A binder for this site on a bacterial rhodanese domain-containing protein faces a mixed chemical problem. Greasy side chains on a helical stretch lie beside a loop region with polar groups and a positive charge. Covering the greasy part releases water, but any polar group buried along the way needs a partner to replace the water it loses.

The target sequence: MQAPPVHQRDFIMVFRNILPLVMNLESISTEELNGILAQENVHVFDMNDSSRWQQTHIPGAQNLDPNSISESDLNADKNSTLVFYCSNPMCRKAPNAAKKVKGMGFNDVRVLSAGITGWMSDGYEVEAA

The starting binder, a helical miniprotein of 78 residues: NDLSPEEREFVRKFGPMLHYMRGGRDPELLRRIREAVESEDPVEALIRLAREYLDPDDAEDFIFYLRIFMRMLRERRQ

The two are predicted to dock like this:
Amino acid sequence: MQAPPVHQRDFIMVFRNILPLVMNLESISTEELNGILAQENVHVFDMNDSSRWQQTHIPGAQNLDPNSISESDLNADKNSTLVFYCSNPMCRKAPNAAKKVKGMGFNDVRVLSAGITGWMSDGYEVEAA
Amino acid sequence: NDLSPEEREFVRKFGPMLHYMRGGRDPELLRRIREAVESEDPVEALIRLAREYLDPDDAEDFIFYLRIFMRMLRERRQ
């Protein structure tokens, strides 16, 4: 698979690596997430529309509505690792959800800035419902 | 209307992100993006393409960033 054009890669890298720091959010790379995905204390939440999640999502990811996340929806200890993602590095749904969830008192909240698009582009496995 | 060289350079570099957000591999969209970034009003042309090709939420994200970056560049011209 060909790499994106040079200027497109510059923006992809900015959104994947630098923007979360500017937003004061912890991020996680696709490589890091793939390495911890099987741990029982790691919970991955897909912020995409239900139809999109049904077609393709990160293994084990739960689909939640970013506009109505409650603490009970997360079904996780306050010290669990919670990872939020949406479609691509420019998507705002996951950062916004992560901010809300940090406000609920969860101690380890991260954003996969790559989204499902970057996850697939980096060659990692996906599930369908 | 009259974009600075910096603003023109930006739209040429940023426009292709529309293709990436769509999932890539669409030669017709790439051609339309090239036409848009070289048009008289590339910002409006890219906005129209984003609304045509992207899911609504992705389009609004693309437009949000496009407008912010253009505002920042315009303010630097001050």

Every structure here was a computer model, and every effect on binding was predicted from the modelled interface, not measured. The binder began with helices 1 and 4 facing the target. Each design was built on the best one so far, called the parent sequence, and compared with it. Replaced residues always belong to the binder, and the target's residues are identified as such.

The first design put glutamine in place of both Met17 and Glu60, and predicted affinity was lower. Met17, on helix 1, had nestled among the target's Gln8, Phe11, Ile12 and Met90, while Glu60, on helix 4, only grazed target Arg92. The variant could not be placed reliably on the target. A polar amide in that largely greasy cluster was the likelier cause, although neither replacement was tested alone.

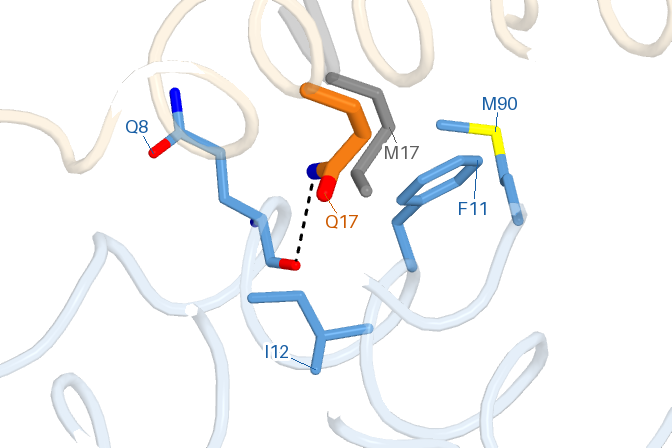
Glutamine in place of Met17 near target Gln8, Phe11, Ile12 and Met90, with the old side chain gray, the new one orange and target residues blue. The close-ups each come from a single predicted structure, whose polar contacts are dashed; the discussion ignores those that don't recur across predictions.

Glutamine in place of Phe14, with leucine in place of Tyr20, gave a large predicted loss. Both helix 1 rings had covered target surface: Phe14 lay on Phe11 and Met90, and Tyr20 on Gln8, Ile12, Pro89 and Thr117. No dependable binding arrangement emerged, perhaps because one substitute was too polar and the other too small. The starting binder remained the parent sequence.

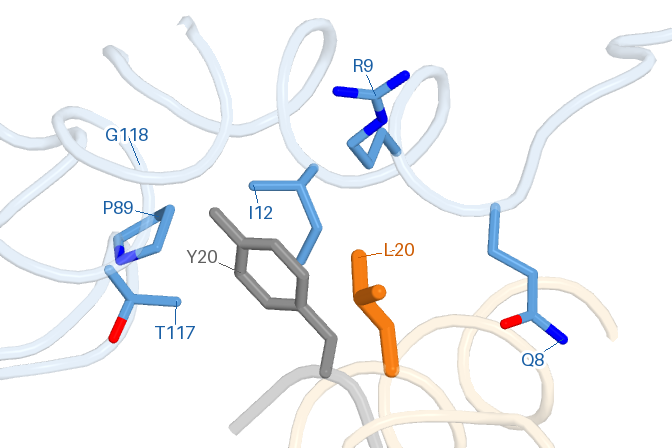
Leucine in place of Tyr20, with target Gln8, Ile12, Pro89 and Thr117.

Serine in place of Lys13 and alanine in place of Pro16 together produced a predicted gain. Lys13 had leaned on target His7, whereas serine sat against target Phe11. Alanine settled onto target Gln8, which proline had only brushed. Elsewhere, Met17 reached target Phe15, though Tyr65 lost a hydrogen bond to the backbone of target Met90. Proline lacks the backbone NH that helices use for hydrogen bonding, so its removal may have steadied helix 1, while the short serine may have allowed a closer approach. Both replacements entered the parent sequence.

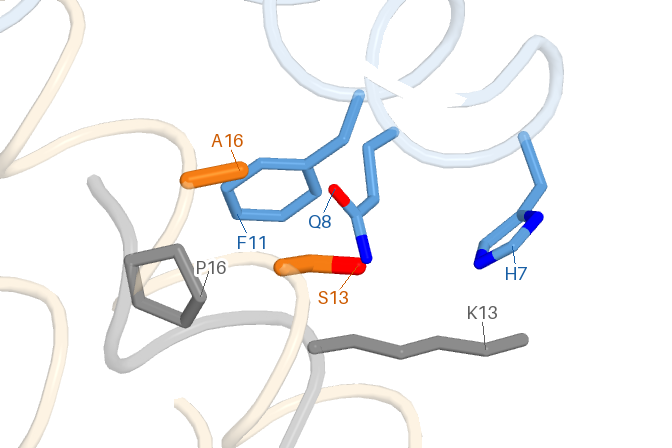
Serine in place of Lys13 and alanine in place of Pro16, beside target His7, Gln8 and Phe11.

With tyrosine in place of Phe64 and asparagine in place of Tyr65, both on helix 4, predicted affinity was much higher. The ring at 64 still lay against target Arg92. Tyr65 had spread across the target's Phe15, Met90 and Arg92; the smaller asparagine kept to Met90 and restored a hydrogen bond to its backbone. On helix 1, Phe10 and Ser13 now met target Phe15. Shedding bulk at 65 plausibly made room for them, although the credit belongs to the pair. This design became the parent sequence.

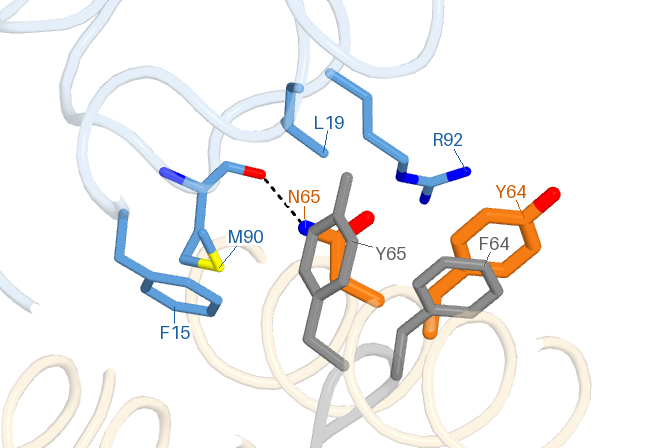
Asparagine in place of Tyr65 and tyrosine in place of Phe64, with target Phe15, Leu19, Met90 and Arg92.

A large predicted loss followed asparagine in place of Met21 and leucine in place of Tyr64. Met21, on helix 1, had rested on target Met90, and Tyr64 on target Arg92. The modelled complex became too uncertain to interpret. Asparagine is a poor nonpolar partner for methionine, and leucine offers arginine no flat ring, so either could have been responsible.

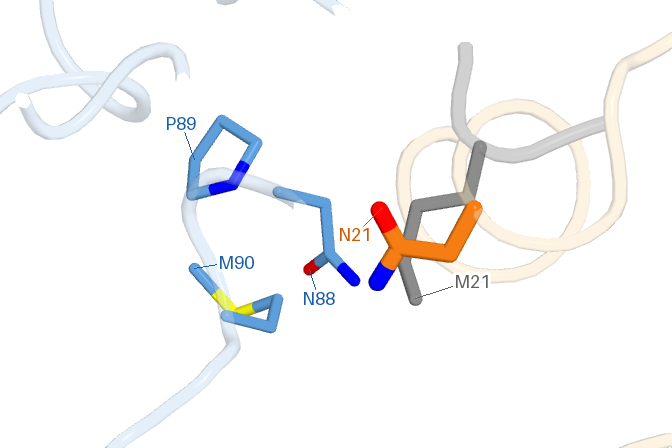
Asparagine in place of Met21, near target Asn88, Pro89 and Met90.

Tryptophan in place of Met17 and isoleucine in place of Met21 also left predicted affinity far lower. Met17 had by then lain among the target's Phe15, Arg16, Pro89 and Met90, with Met21 also on Met90. Both substitutes were hydrophobic, yet no convincing complex formed. Methionine's slim, flexible chain may fit where a broad ring or a branched chain cannot.

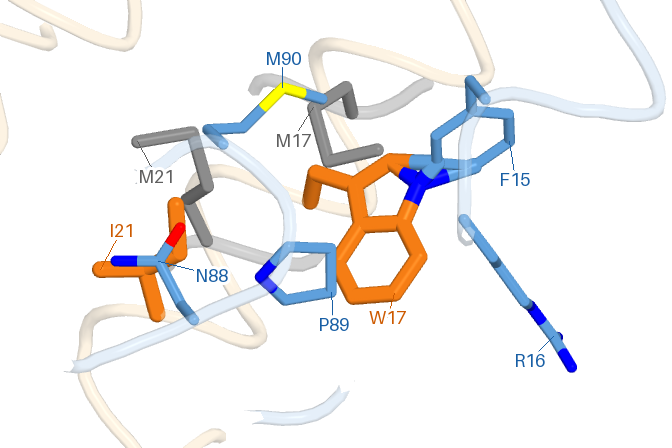
Tryptophan in place of Met17 and isoleucine in place of Met21, with target Phe15, Arg16, Pro89 and Met90.

Glutamate in place of Arg34, on helix 2, caused a large predicted loss by itself. Neither side chain made lasting contact with the target. On helix 1, Glu9, Ser13 and Met17 lost touch with target Phe11, Phe15 and Arg16, respectively. The contacts do not explain how a remote charge reversal had this effect.

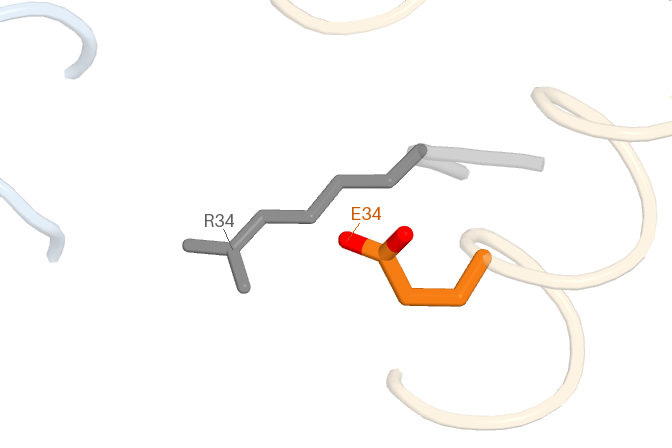
Glutamate in place of Arg34, with no target residue close enough to be drawn.

The next design carried valine in place of Arg12 and phenylalanine in place of Leu73, and its predicted affinity was much lower. Arg12, on helix 1, had only skimmed target Gln8, and Leu73, on helix 4, stood clear of the interface. The variant had no trustworthy placement. Valine's weaker preference for helices may have mattered, but the old contacts offer little explanation.

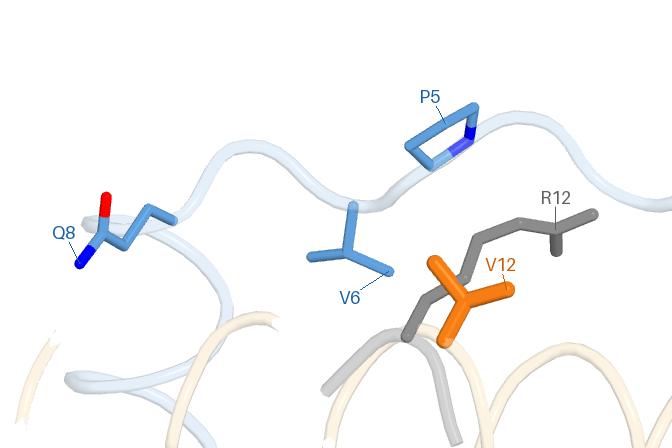
Valine in place of Arg12, near target Pro5, Val6 and Gln8.

Glutamine in place of Met21, paired with tyrosine in place of Asp58, brought another large predicted loss. Met21 had covered target Met90, and Asp58, on helix 4, had hydrogen-bonded to target Asn88. The modelling settled on no clear arrangement, perhaps because a polar group now faced a greasy partner and a bulky ring faced a polar loop.

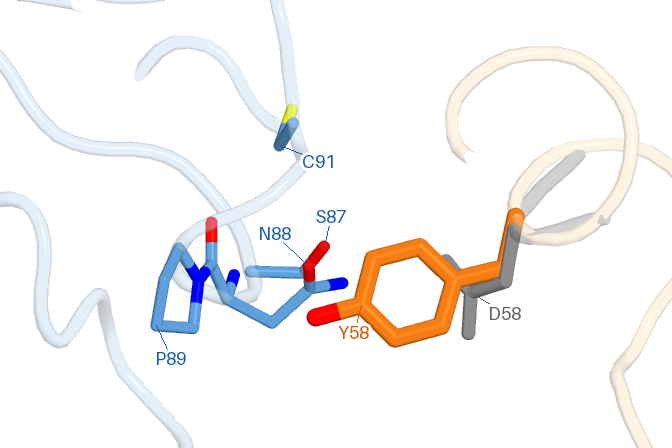
Tyrosine in place of Asp58, laid onto the earlier design's pose beside target Ser87, Asn88, Pro89 and Cys91.

Asparagine in place of Asp61, alone, lowered predicted affinity sharply. This helix 4 aspartate had touched target Cys91 and formed a salt bridge with target Arg92. Asparagine kept neither contact and lay against target Met90. Because the two side chains have nearly the same shape, the comparison pointed to the negative charge as the important feature.

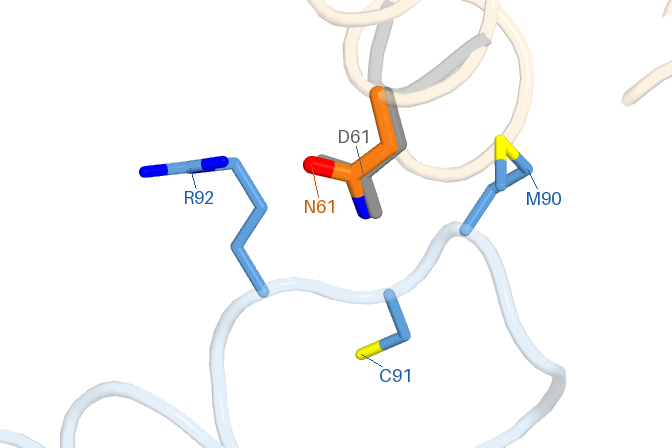
Asparagine in place of Asp61, with target Met90, Cys91 and Arg92.

For leucine in place of Phe10 and valine in place of Phe14, the result was a large predicted loss. Phe10 had spanned target Phe11 and Phe15, but leucine scarcely reached Phe15. Phe14 had bridged target Phe15 and Met90, but valine kept only Phe15. The smaller side chains apparently covered too little of the hydrophobic patch.

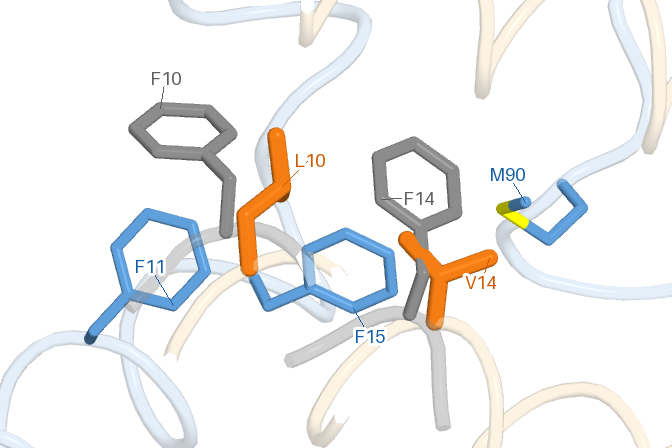
Valine in place of Phe14 and leucine in place of Phe10, with target Phe11, Phe15 and Met90.

Predicted affinity fell steeply with leucine in place of Phe62 and phenylalanine in place of Leu73, both on helix 4. Leu62 pressed on target Met90, which Phe62 had merely brushed, and position 73 stayed off the interface. However, the binder shifted, parting Phe10 from target Phe15 and both Met17 and Tyr20 from target Arg16. Altered packing within the binder may have cost more than the new contact supplied.

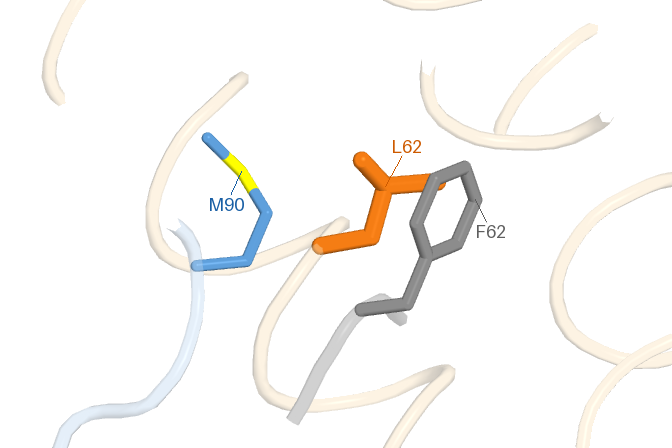
Leucine in place of Phe62, beside target Met90.

Tryptophan in place of both Tyr20 and Arg76 gave a large predicted loss. Tyr20 had lain against target Arg16 and Pro89, while Arg76, on helix 4, had no regular partner on the target. The variant's position was unresolved. Leucine and tryptophan at 20 had now both appeared in weaker predictions, hinting that tyrosine's size suited the spot, though each came with another replacement.

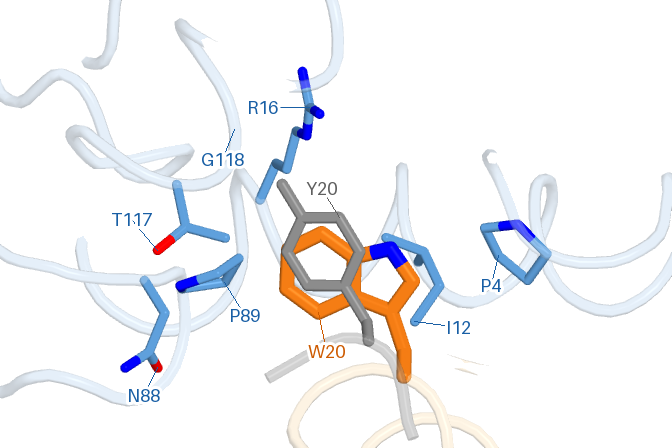
Tryptophan in place of Tyr20, with target Ile12, Arg16, Asn88 and Pro89.

With asparagine in place of Ser13 and tyrosine in place of Asp61, predicted affinity was again far lower. Ser13 had tucked against target Phe11 and Phe15, and Asp61 had paired with target Arg92. No credible complex was obtained. Removing the charge at 61 could have been enough, and a larger polar group beside the target's rings may have added to the cost.

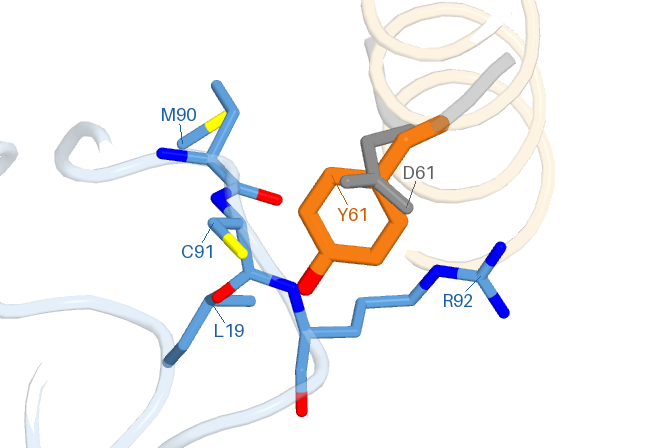
Tyrosine in place of Asp61, laid onto the earlier design's pose near target Leu19, Met90, Cys91 and Arg92.

Glutamine in place of Asn65 led to a large predicted loss. Longer by one methylene, it lost the hydrogen bond to the backbone of target Met90 and lay across Met90 and Phe15. Meanwhile, Phe10 and Ser13 came off target Phe15. This resembled the earlier arrangement with Tyr65, suggesting that longer side chains here compete with helix 1 for the same ring.

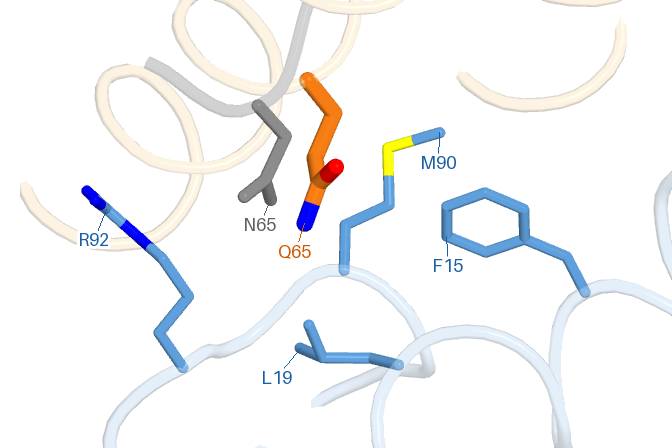
Glutamine in place of Asn65, with target Phe15, Leu19, Met90 and Arg92.

Tyrosine in place of Phe10 made predicted affinity much lower. The ring left target Phe11 and Phe15 to lie on target Val6 and hydrogen-bond to the backbone of target Pro4. The binder moved, and Tyr20 lost target Arg16 and Pro89. The added hydroxyl seems to have found a partner at the expense of the wider fit.

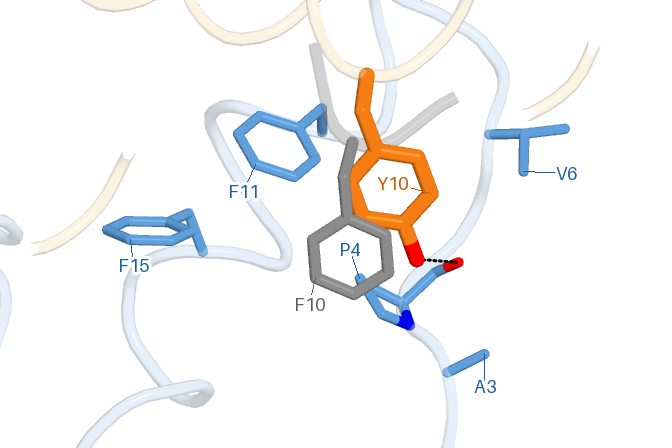
Tyrosine in place of Phe10, with target Pro4, Val6, Phe11 and Phe15.

Tyrosine in place of Phe62 yielded a predicted gain. Old and new rings alike made only glancing contact with target Met90, so the contacts leave the benefit unexplained. Tyr62 was carried into the parent sequence.

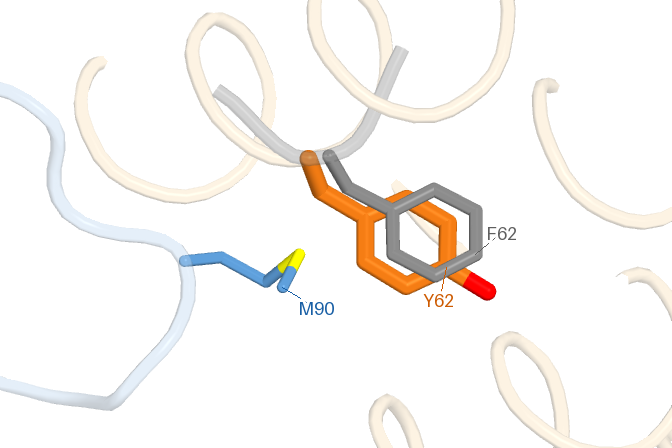
Tyrosine in place of Phe62, beside target Met90.

Combining glutamate in place of Arg34 with asparagine in place of Asp61 gave a large predicted loss, as each had separately. Position 34 remained away from the target. Asp61 had touched target Cys91 and held target Arg92 through a salt bridge and a hydrogen bond to its backbone; asparagine traded these for contact with target Met90.

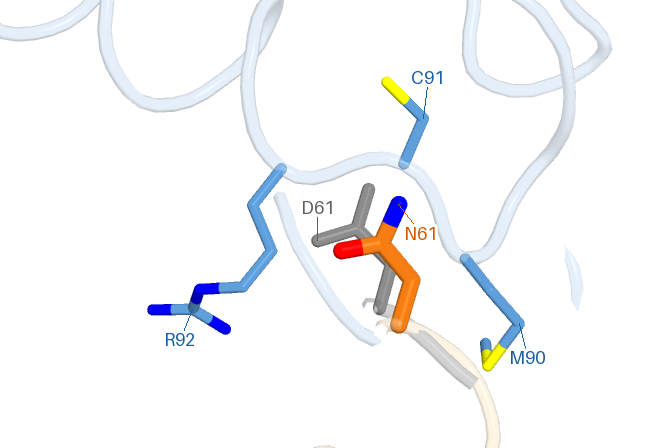
Asparagine in place of Asp61, near target Met90, Cys91 and Arg92.

Glycine in place of Ser13, with asparagine in place of Asp61, lowered predicted affinity. Lacking a side chain, glycine lost target Phe11 and hardly met target Phe15. Asn61 again exchanged target Arg92 for Met90, and Asp58 lost a hydrogen bond to target Ser87. The contacts do not show why this predicted loss was milder than the others involving Asn61.

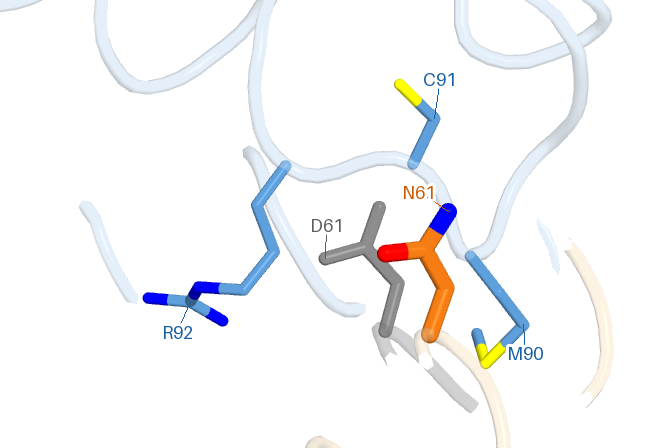
Asparagine in place of Asp61, shown with target Met90, Cys91 and Arg92.

The best design overall carried Ser13, Ala16, Tyr62, Tyr64 and Asn65. Its interface was modelled with confidence, and its predicted affinity was far higher than that of the starting binder.

Its sequence: NDLSPEEREFVRSFGAMLHYMRGGRDPELLRRIREAVESEDPVEALIRLAREYLDPDDAEDYIYNLRIFMRMLRERRQ

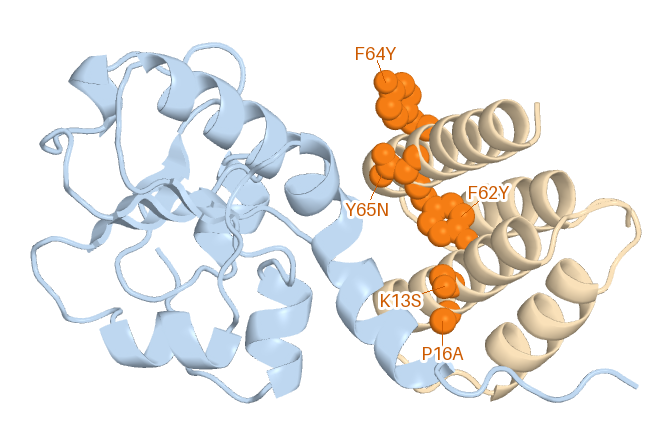
The whole final complex, with the target pale blue, the binder pale orange and side chains that differ from the start as orange spheres.

On helix 1, the predictions favor hydrophobic cover for the target's Phe11, Phe15, Pro89 and Met90. That means phenylalanines at 10 and 14, flexible methionines at 17 and 21, and Tyr20 against target Arg16 and Pro89, supported by a small serine at 13 and alanine at 16. Most of these preferences rest on paired replacements.

On helix 4, they favor precise polar partners: Asp58 for target Ser87 and Asn88, a negative charge at 61 for target Arg92, and a short amide at 65 for the backbone of target Met90. Tyrosines suit 62 and 64, and Phe69 covers target Ile18, Leu19 and Val22. The clearest things to avoid, each a predicted loss on its own, are neutralizing Asp61, lengthening Asn65, adding a hydroxyl to Phe10 and reversing the charge of the remote Arg34.